# Designing a nanobody against a Methylobacillus integrase

The target, an integrase from Methylobacillus (possibly one domain): MKSLNIQPFTAGRYLITPISHSNGNGRYTASLSIRSGQGTSTHCRIVSFAREFISREKALNHAATQGQVWLKNPQAFA

The starting nanobody binder, numbered sequentially along its chain: QVQLQESGGGLVQAGGSLRLSCTASGRTFTINAMGWFRQAPGKDREFVAAISWIGGPTDNAGSVKGRFTISRDNAKNTVYLQMNSLKPEDTAVYYCAASVRGSGRGYYIFDYWGQGTQVTVSS

Modelled complex:
Amino acid sequence: MKSLNIQPFTAGRYLITPISHSNGNGRYTASLSIRSGQGTSTHCRIVSFAREFISREKALNHAATQGQVWLKNPQAFA
Amino acid sequence: QVQLQESGGGLVQAGGSLRLSCTASGRTFTINAMGWFRQAPGKDREFVAAISWIGGPTDNAGSVKGRFTISRDNAKNTVYLQMNSLKPEDTAVYYCAASVRGSGRGYYIFDYWGQGTQVTVSS
């Protein structure tokens, strides 16, 4: 049994980080950090999803899945 | 491009209040939303709150609902974060962020960042 990788991962020039935080009411946020570049040309994009999730695992899985969608098509989220 | 500058951070006792400000400069007419993130040592940046630049609803993370309020002054290109009932777990560097793309259905995209302002809440 293998869960989706929710750790930061690299794909080409991108570092993709799924992120989740507890809301303190049993719900969780999800965000996706997309970092590219090196030195003075680094760039950080964070995509924050408005919905709440009933578990940290679900929040991280959603963010990771959206990260994979973005990698296949950087025009995603348009 | 867009430049962001935060102010208002500092040291405060638990239960206290602080108000953060973030002023945008540069091509500010391109901004569609502004928001706040925070980052505690050893952790990833956490979404705190966001506000649409064209009016409409604000979004707050559940962990700060009822305690933090985001607002804006479009004439000054400034967004504010009023932080009340502060707890030691609110200690972090707070970053202002801006989106020049409209939020999509159910998300915000933040590409521009300030340098951060430290908020420390002592017990």

All structures and binding effects here are model predictions, so experiments might show something different.

## CDR3 along the target strand

Q: Binder Y107 packs against target V47, F49 and F77, while binder D111 touches target H43 and forms a salt bridge with target R45. Do Y107V and D111E disrupt association?

A: Yes, predicted association suffers, so the starting design remains the current lead. E111 keeps the bridge but loses H43, and V107 reaches only F49. Valine is probably too small for this hydrophobic patch.

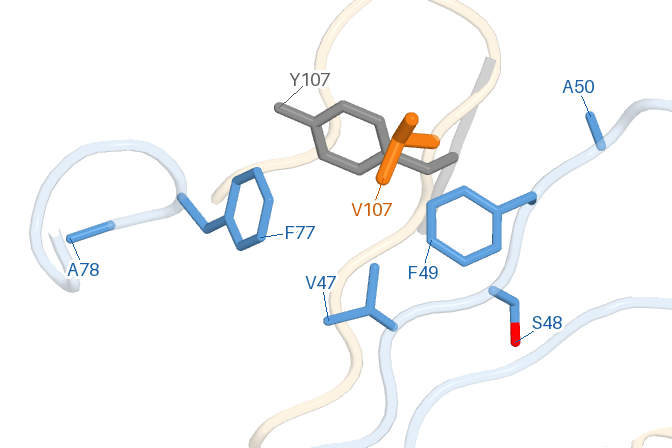
Y107V near target V47, F49 and F77, with old side chains gray, new ones orange and target residues blue. Only one of the repeated predictions is pictured each time, with dashes for its possible hydrogen bonds; only those that persist from model to model count as bonds in the text.

Q: Binder G106 and Y108 form backbone hydrogen bonds with target A50 and S48. Which direction does binding move with G106E and Y108K?

A: Upward in the prediction, and both carry forward. The bonds persist, while binder S63 loses target N23. These contacts don't explain the gain, though replacing flexible glycine may steady the loop.

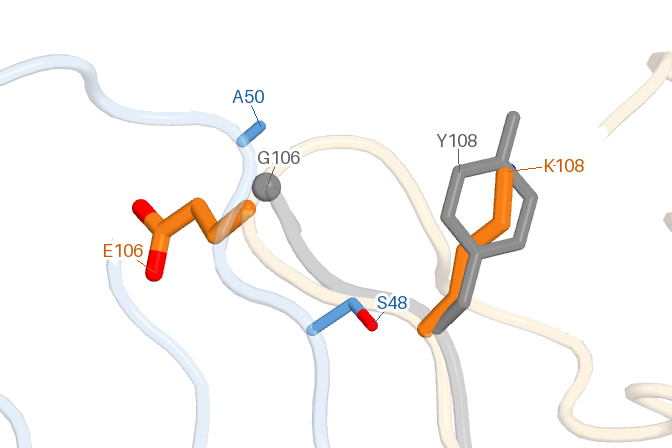
G106E and Y108K beside target S48 and A50.

Q: Binder R101 lies near the similarly charged target R45, and E106 bonds to target A50. How do R101G and E106G alter the interaction?

A: The modelled interaction is diminished. G106 keeps the backbone bond, and G101 has no lasting contact. Two glycines may loosen the loop enough to outweigh any relief from repulsion.

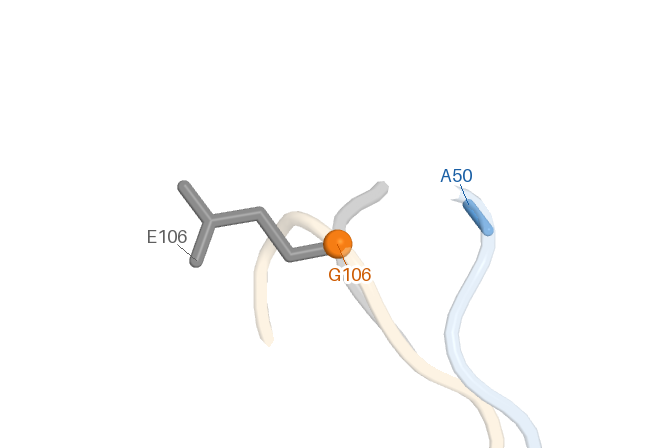
E106G beside target A50.

Q: Binder K108 and F110 pair with the backbone of target S48 and I46, and I109 rests against target R45 and F77. Is binding better with K108P, I109S and F110L?

A: No, it is predicted to be far worse, with no reliable bound arrangement. Proline lacks the amide hydrogen used in strand pairing, making it a plausible culprit, though the other substitutions may contribute.

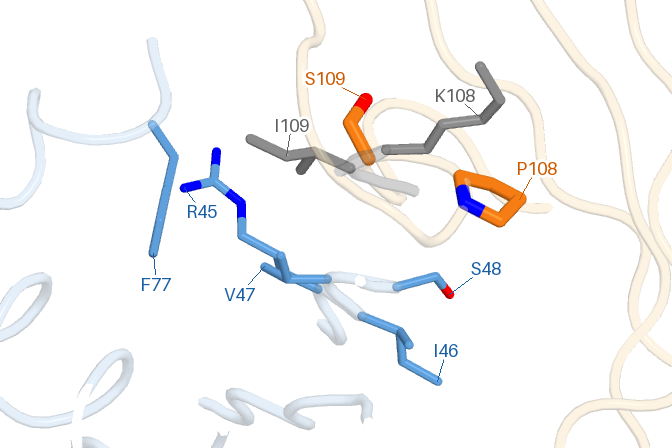
K108P and I109S overlaid on the lead's pose, near target R45, V47, S48 and F77.

## CDR1 and the CDR3 side chains

Q: Binder T30, in CDR1, has no stable target contact; R101 sits near target R45, and I109 touches target R45 and F77. Do T30S, R101V and I109V disrupt association?

A: No, computed association is promoted, and all three join the current lead. V101 packs against target A78, V109 lies against R45 and V47, and S30 makes no lasting contact. Trading repulsion for hydrophobic packing likely helps, but this step isolates no substitution.

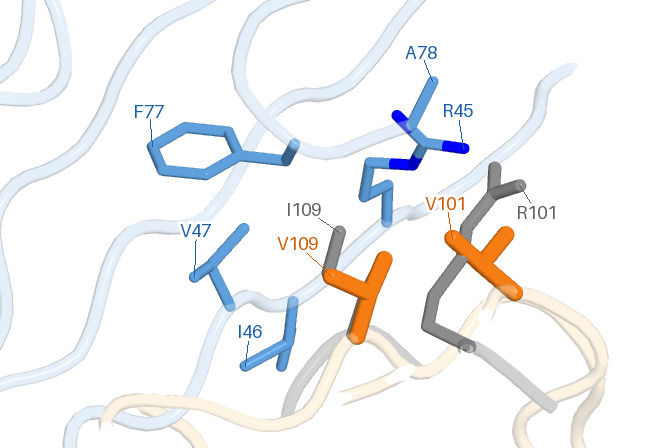
I109V and R101V near target R45, V47, F77 and A78.

Q: Binder N32 and A33, also in CDR1, have no persistent target contacts. Which way does binding move with N32K and A33L?

A: Upward, the model predicts, and both are kept. Neither new residue engages the target, so contacts leave the gain unexplained.

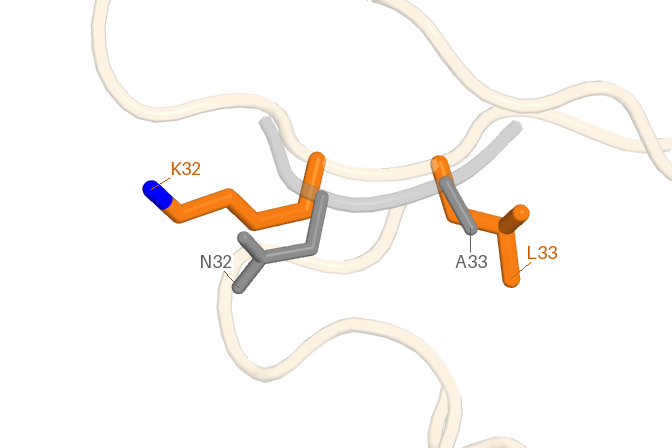
N32K and A33L, with no target residue close enough to draw.

## The aromatic patch and target R45

Q: Binder R105 grazes target A50, Y107 covers target V47, F49 and F77, and D111 bridges to target R45. How do R105K, Y107H and D111F alter the interaction?

A: The predicted interaction weakens. K105 and H107 keep the same neighbours, and F111 touches R45 without a salt bridge. Losing that charge pair probably matters, as may histidine's smaller, more polar ring.

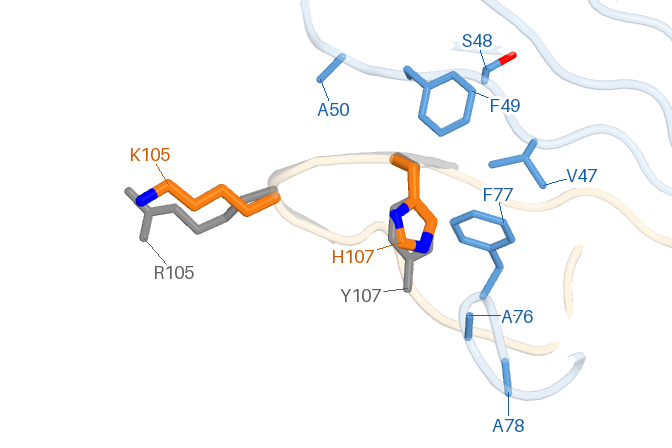
Y107H and R105K near target V47, F49, A50 and F77.

Q: Binder F110 bonds to the backbone of target I46, beside D111's bridge to target R45. Is binding better with F110M and D111K?

A: No, modelled binding is far worse. M110 keeps the bond, but K111 places a positive charge beside target R45. Turning attraction into repulsion is the likeliest cause.

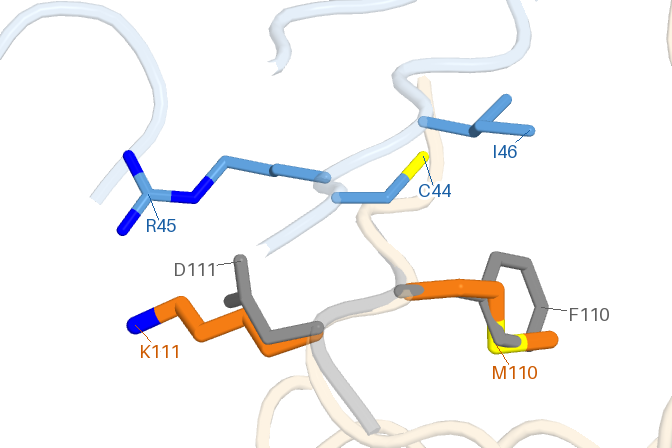
D111K and F110M beside target C44, R45 and I46.

Q: Binder Y107 and V109 both touch target V47, with Y107 also on F49 and F77, and V109 on target R45. Do Y107R and V109G disrupt association?

A: Yes, severely in the prediction, which finds no dependable docked position. Adding charge and removing a side chain probably strip away the hydrophobic packing around V47.

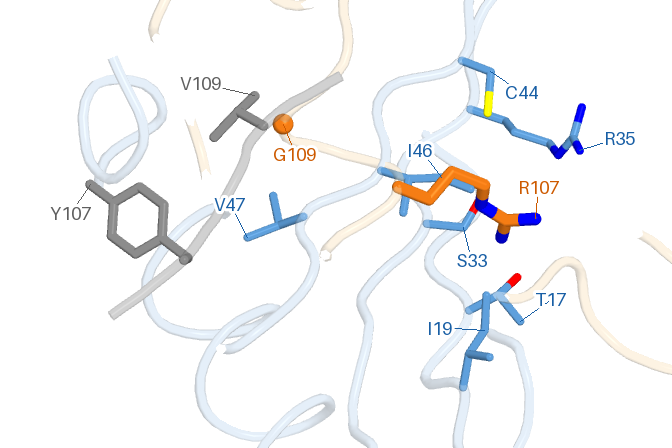
Y107R and V109G overlaid on the lead's pose, with target I19, R35, I46 and V47.

## The CDR3 strand and neighbouring CDR2

Q: Binder E106 pairs with target A50, and V109 packs against target R45 and V47. Where does binding go with E106Y and V109S?

A: Downward, by the model's estimate. Y106 retains the backbone bond, but S109 only brushes its target neighbours. Serine seems too small and polar to replace valine's packing.

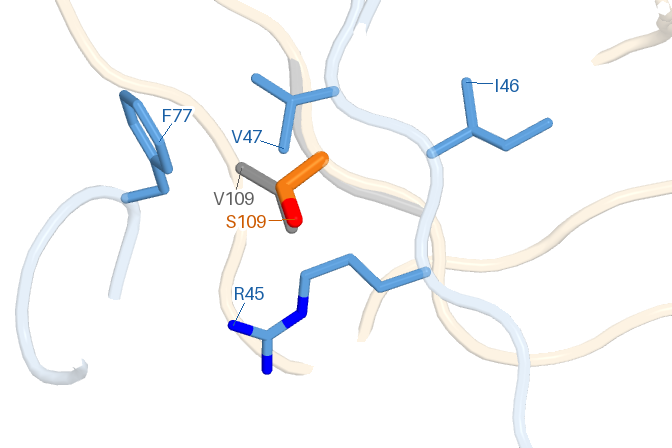
V109S near target R45, I46, V47 and F77.

Q: Binder S52 and W53, in CDR2, have no lasting target contact, while E106 bonds to target A50. How do S52E, W53R and E106D alter the interaction?

A: The predicted interaction is essentially unaltered, so the current lead stands. The CDR2 residues still don't engage, and D106 preserves both charge and backbone bond, which may explain the tolerance.

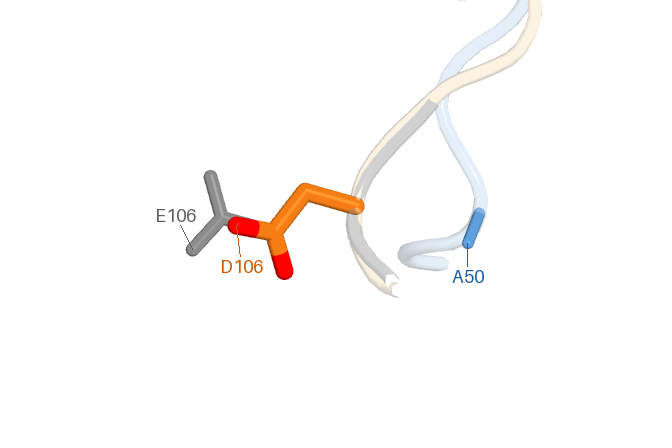
E106D beside target A50.

Q: Binder V109 touches target V47 and R45, and D111 bridges to that arginine. Is binding better with V109Q and D111Y?

A: No, it is expected to be worse. Q109 keeps V47 and adds hydrogen bonds to R45 and the backbone of target F77, while Y111 merely packs against R45. The new bonds apparently cannot repay the lost salt bridge.

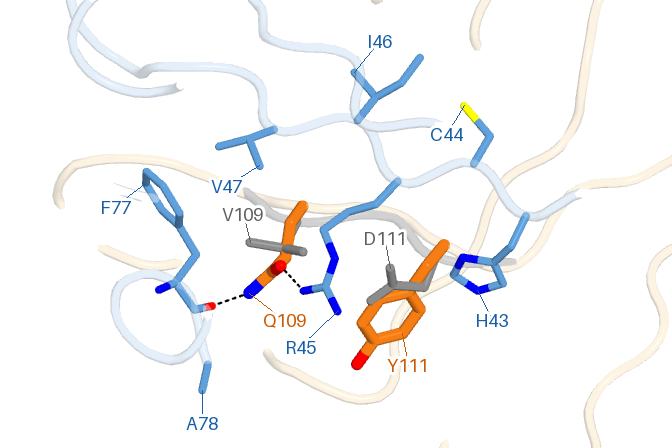
V109Q and D111Y near target R45, V47 and F77.

Q: Binder Y107 lies against target V47, F49 and F77, and F110 pairs with target I46. Do Y107W and F110L disrupt association?

A: Yes, predicted association falls sharply. Both positions keep their contacts, though binder V109 loses V47. Tryptophan may crowd the patch, or phenylalanine may support the loop's shape; the contacts cannot settle which.

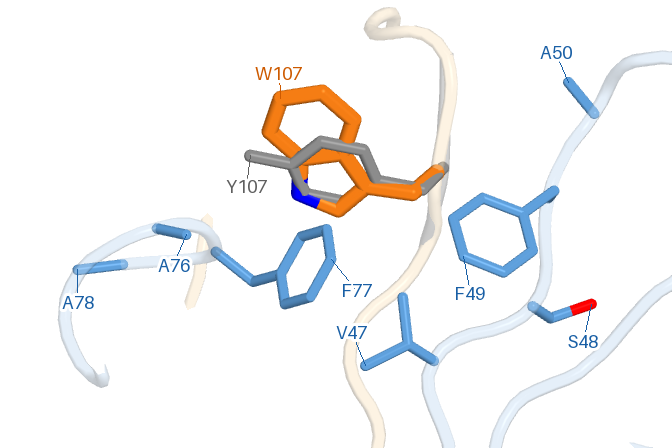
Y107W near target V47, F49 and F77.

Q: Binder E106, K108 and F110 pair with the backbone of target A50, S48 and I46. Which direction does binding move with E106M, K108I and F110M?

A: Downward in the model. All three bonds survive, so contacts offer no clear explanation. These side chains may matter through their effect on the binder's own shape.

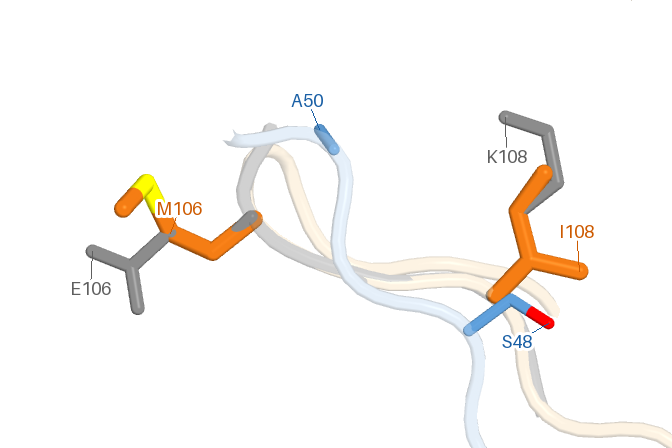
E106M and K108I beside target S48 and A50.

## Both ends of the paired strand

Q: Binder V109 packs against target R45 and V47, and D111 forms its bridge to target R45. How do V109I and D111P alter the interaction?

A: The computed interaction is greatly diminished. I109 adds target F77, but P111 only skims C44 and R45, and binder D44 loses a hydrogen bond to target H21. Earlier leads carried I109, so suspicion falls on proline, which removes the charge and constrains the backbone.

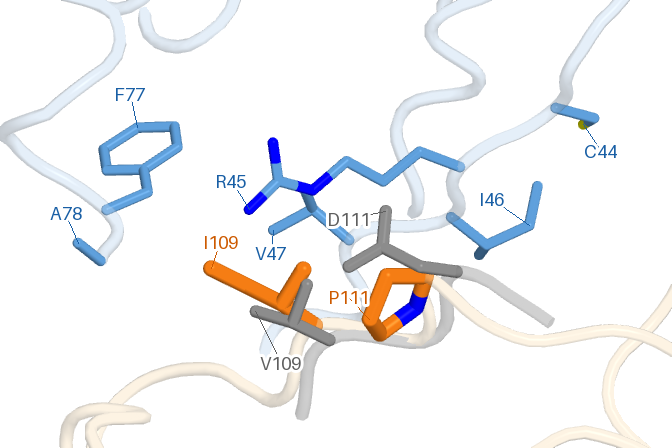
V109I and D111P near target C44, R45, V47 and F77.

Q: Binder V101 touches target A78, and E106 pairs with target A50. Is binding better with V101I and E106L?

A: No, it is predicted to be about the same, and neither is kept. Both contacts persist, suggesting that 101 accepts a slightly larger hydrophobic residue and 106 need not be acidic.

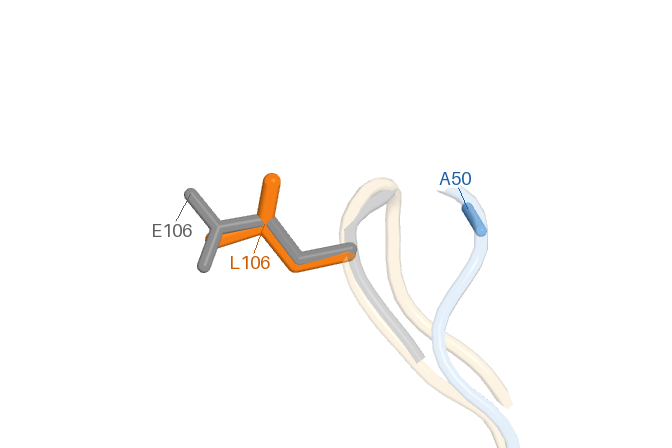
E106L beside target A50.

Q: Binder F110 bonds to the backbone of target I46, and D111 bridges to target R45. Do F110W and D111W disrupt association?

A: Yes, modelled association drops steeply. W110 adds packing on I46 and a hydrogen bond to target S48, while W111 contacts target H43 and R45. However, the salt bridge disappears, binder D44 loses its bond to target H21, and V109 loses target V47. Two bulky rings may distort the fit.

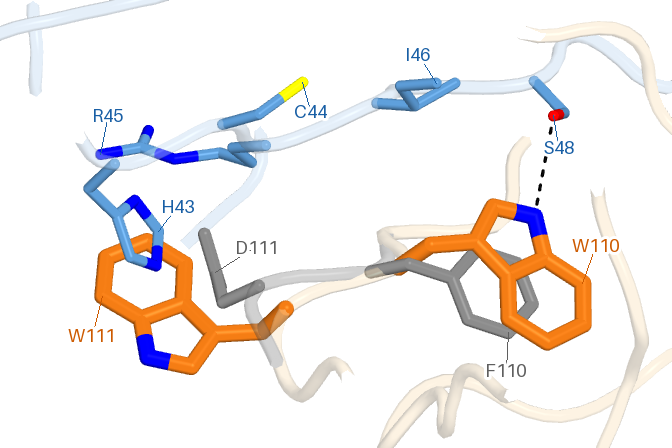
D111W and F110W near target H43, R45, I46 and S48.

## What this target wants

The best design carries T30S, N32K, A33L, R101V, G106E, Y108K and I109V, and is predicted to bind far better than the start, with a confidently modelled interface.

Its sequence: QVQLQESGGGLVQAGGSLRLSCTASGRTFSIKLMGWFRQAPGKDREFVAAISWIGGPTDNAGSVKGRFTISRDNAKNTVYLQMNSLKPEDTAVYYCAASVVGSGREYKVFDYWGQGTQVTVSS

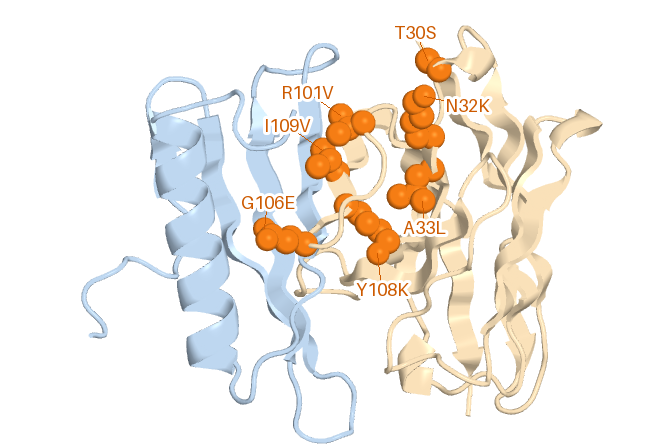
The whole complex, with the target pale blue, the binder pale orange and side chains that differ from the start as orange spheres.

The predictions favor a CDR3 that pairs like a strand, with binder positions 106, 108 and 110 bonding to the backbone of target A50, S48 and I46. Position 106 tolerates glutamate, aspartate or leucine, while lysine at 108 and phenylalanine at 110 are best retained. The binder's framework adds support, with F37, R45 and W113 packing against target I46.

The favored binder side chains are tyrosine at 107 for target V47, F49 and F77, a compact hydrophobic residue at 109, valine or isoleucine at 101 for target A78, and aspartate at 111 for target R45. Because substitutions came in groups, these individual preferences are inferences.

The predictions argue against positive charge near target R45, proline in the paired strand, tiny or polar residues at 109, and bulky replacements that gain contacts at the salt bridge's expense.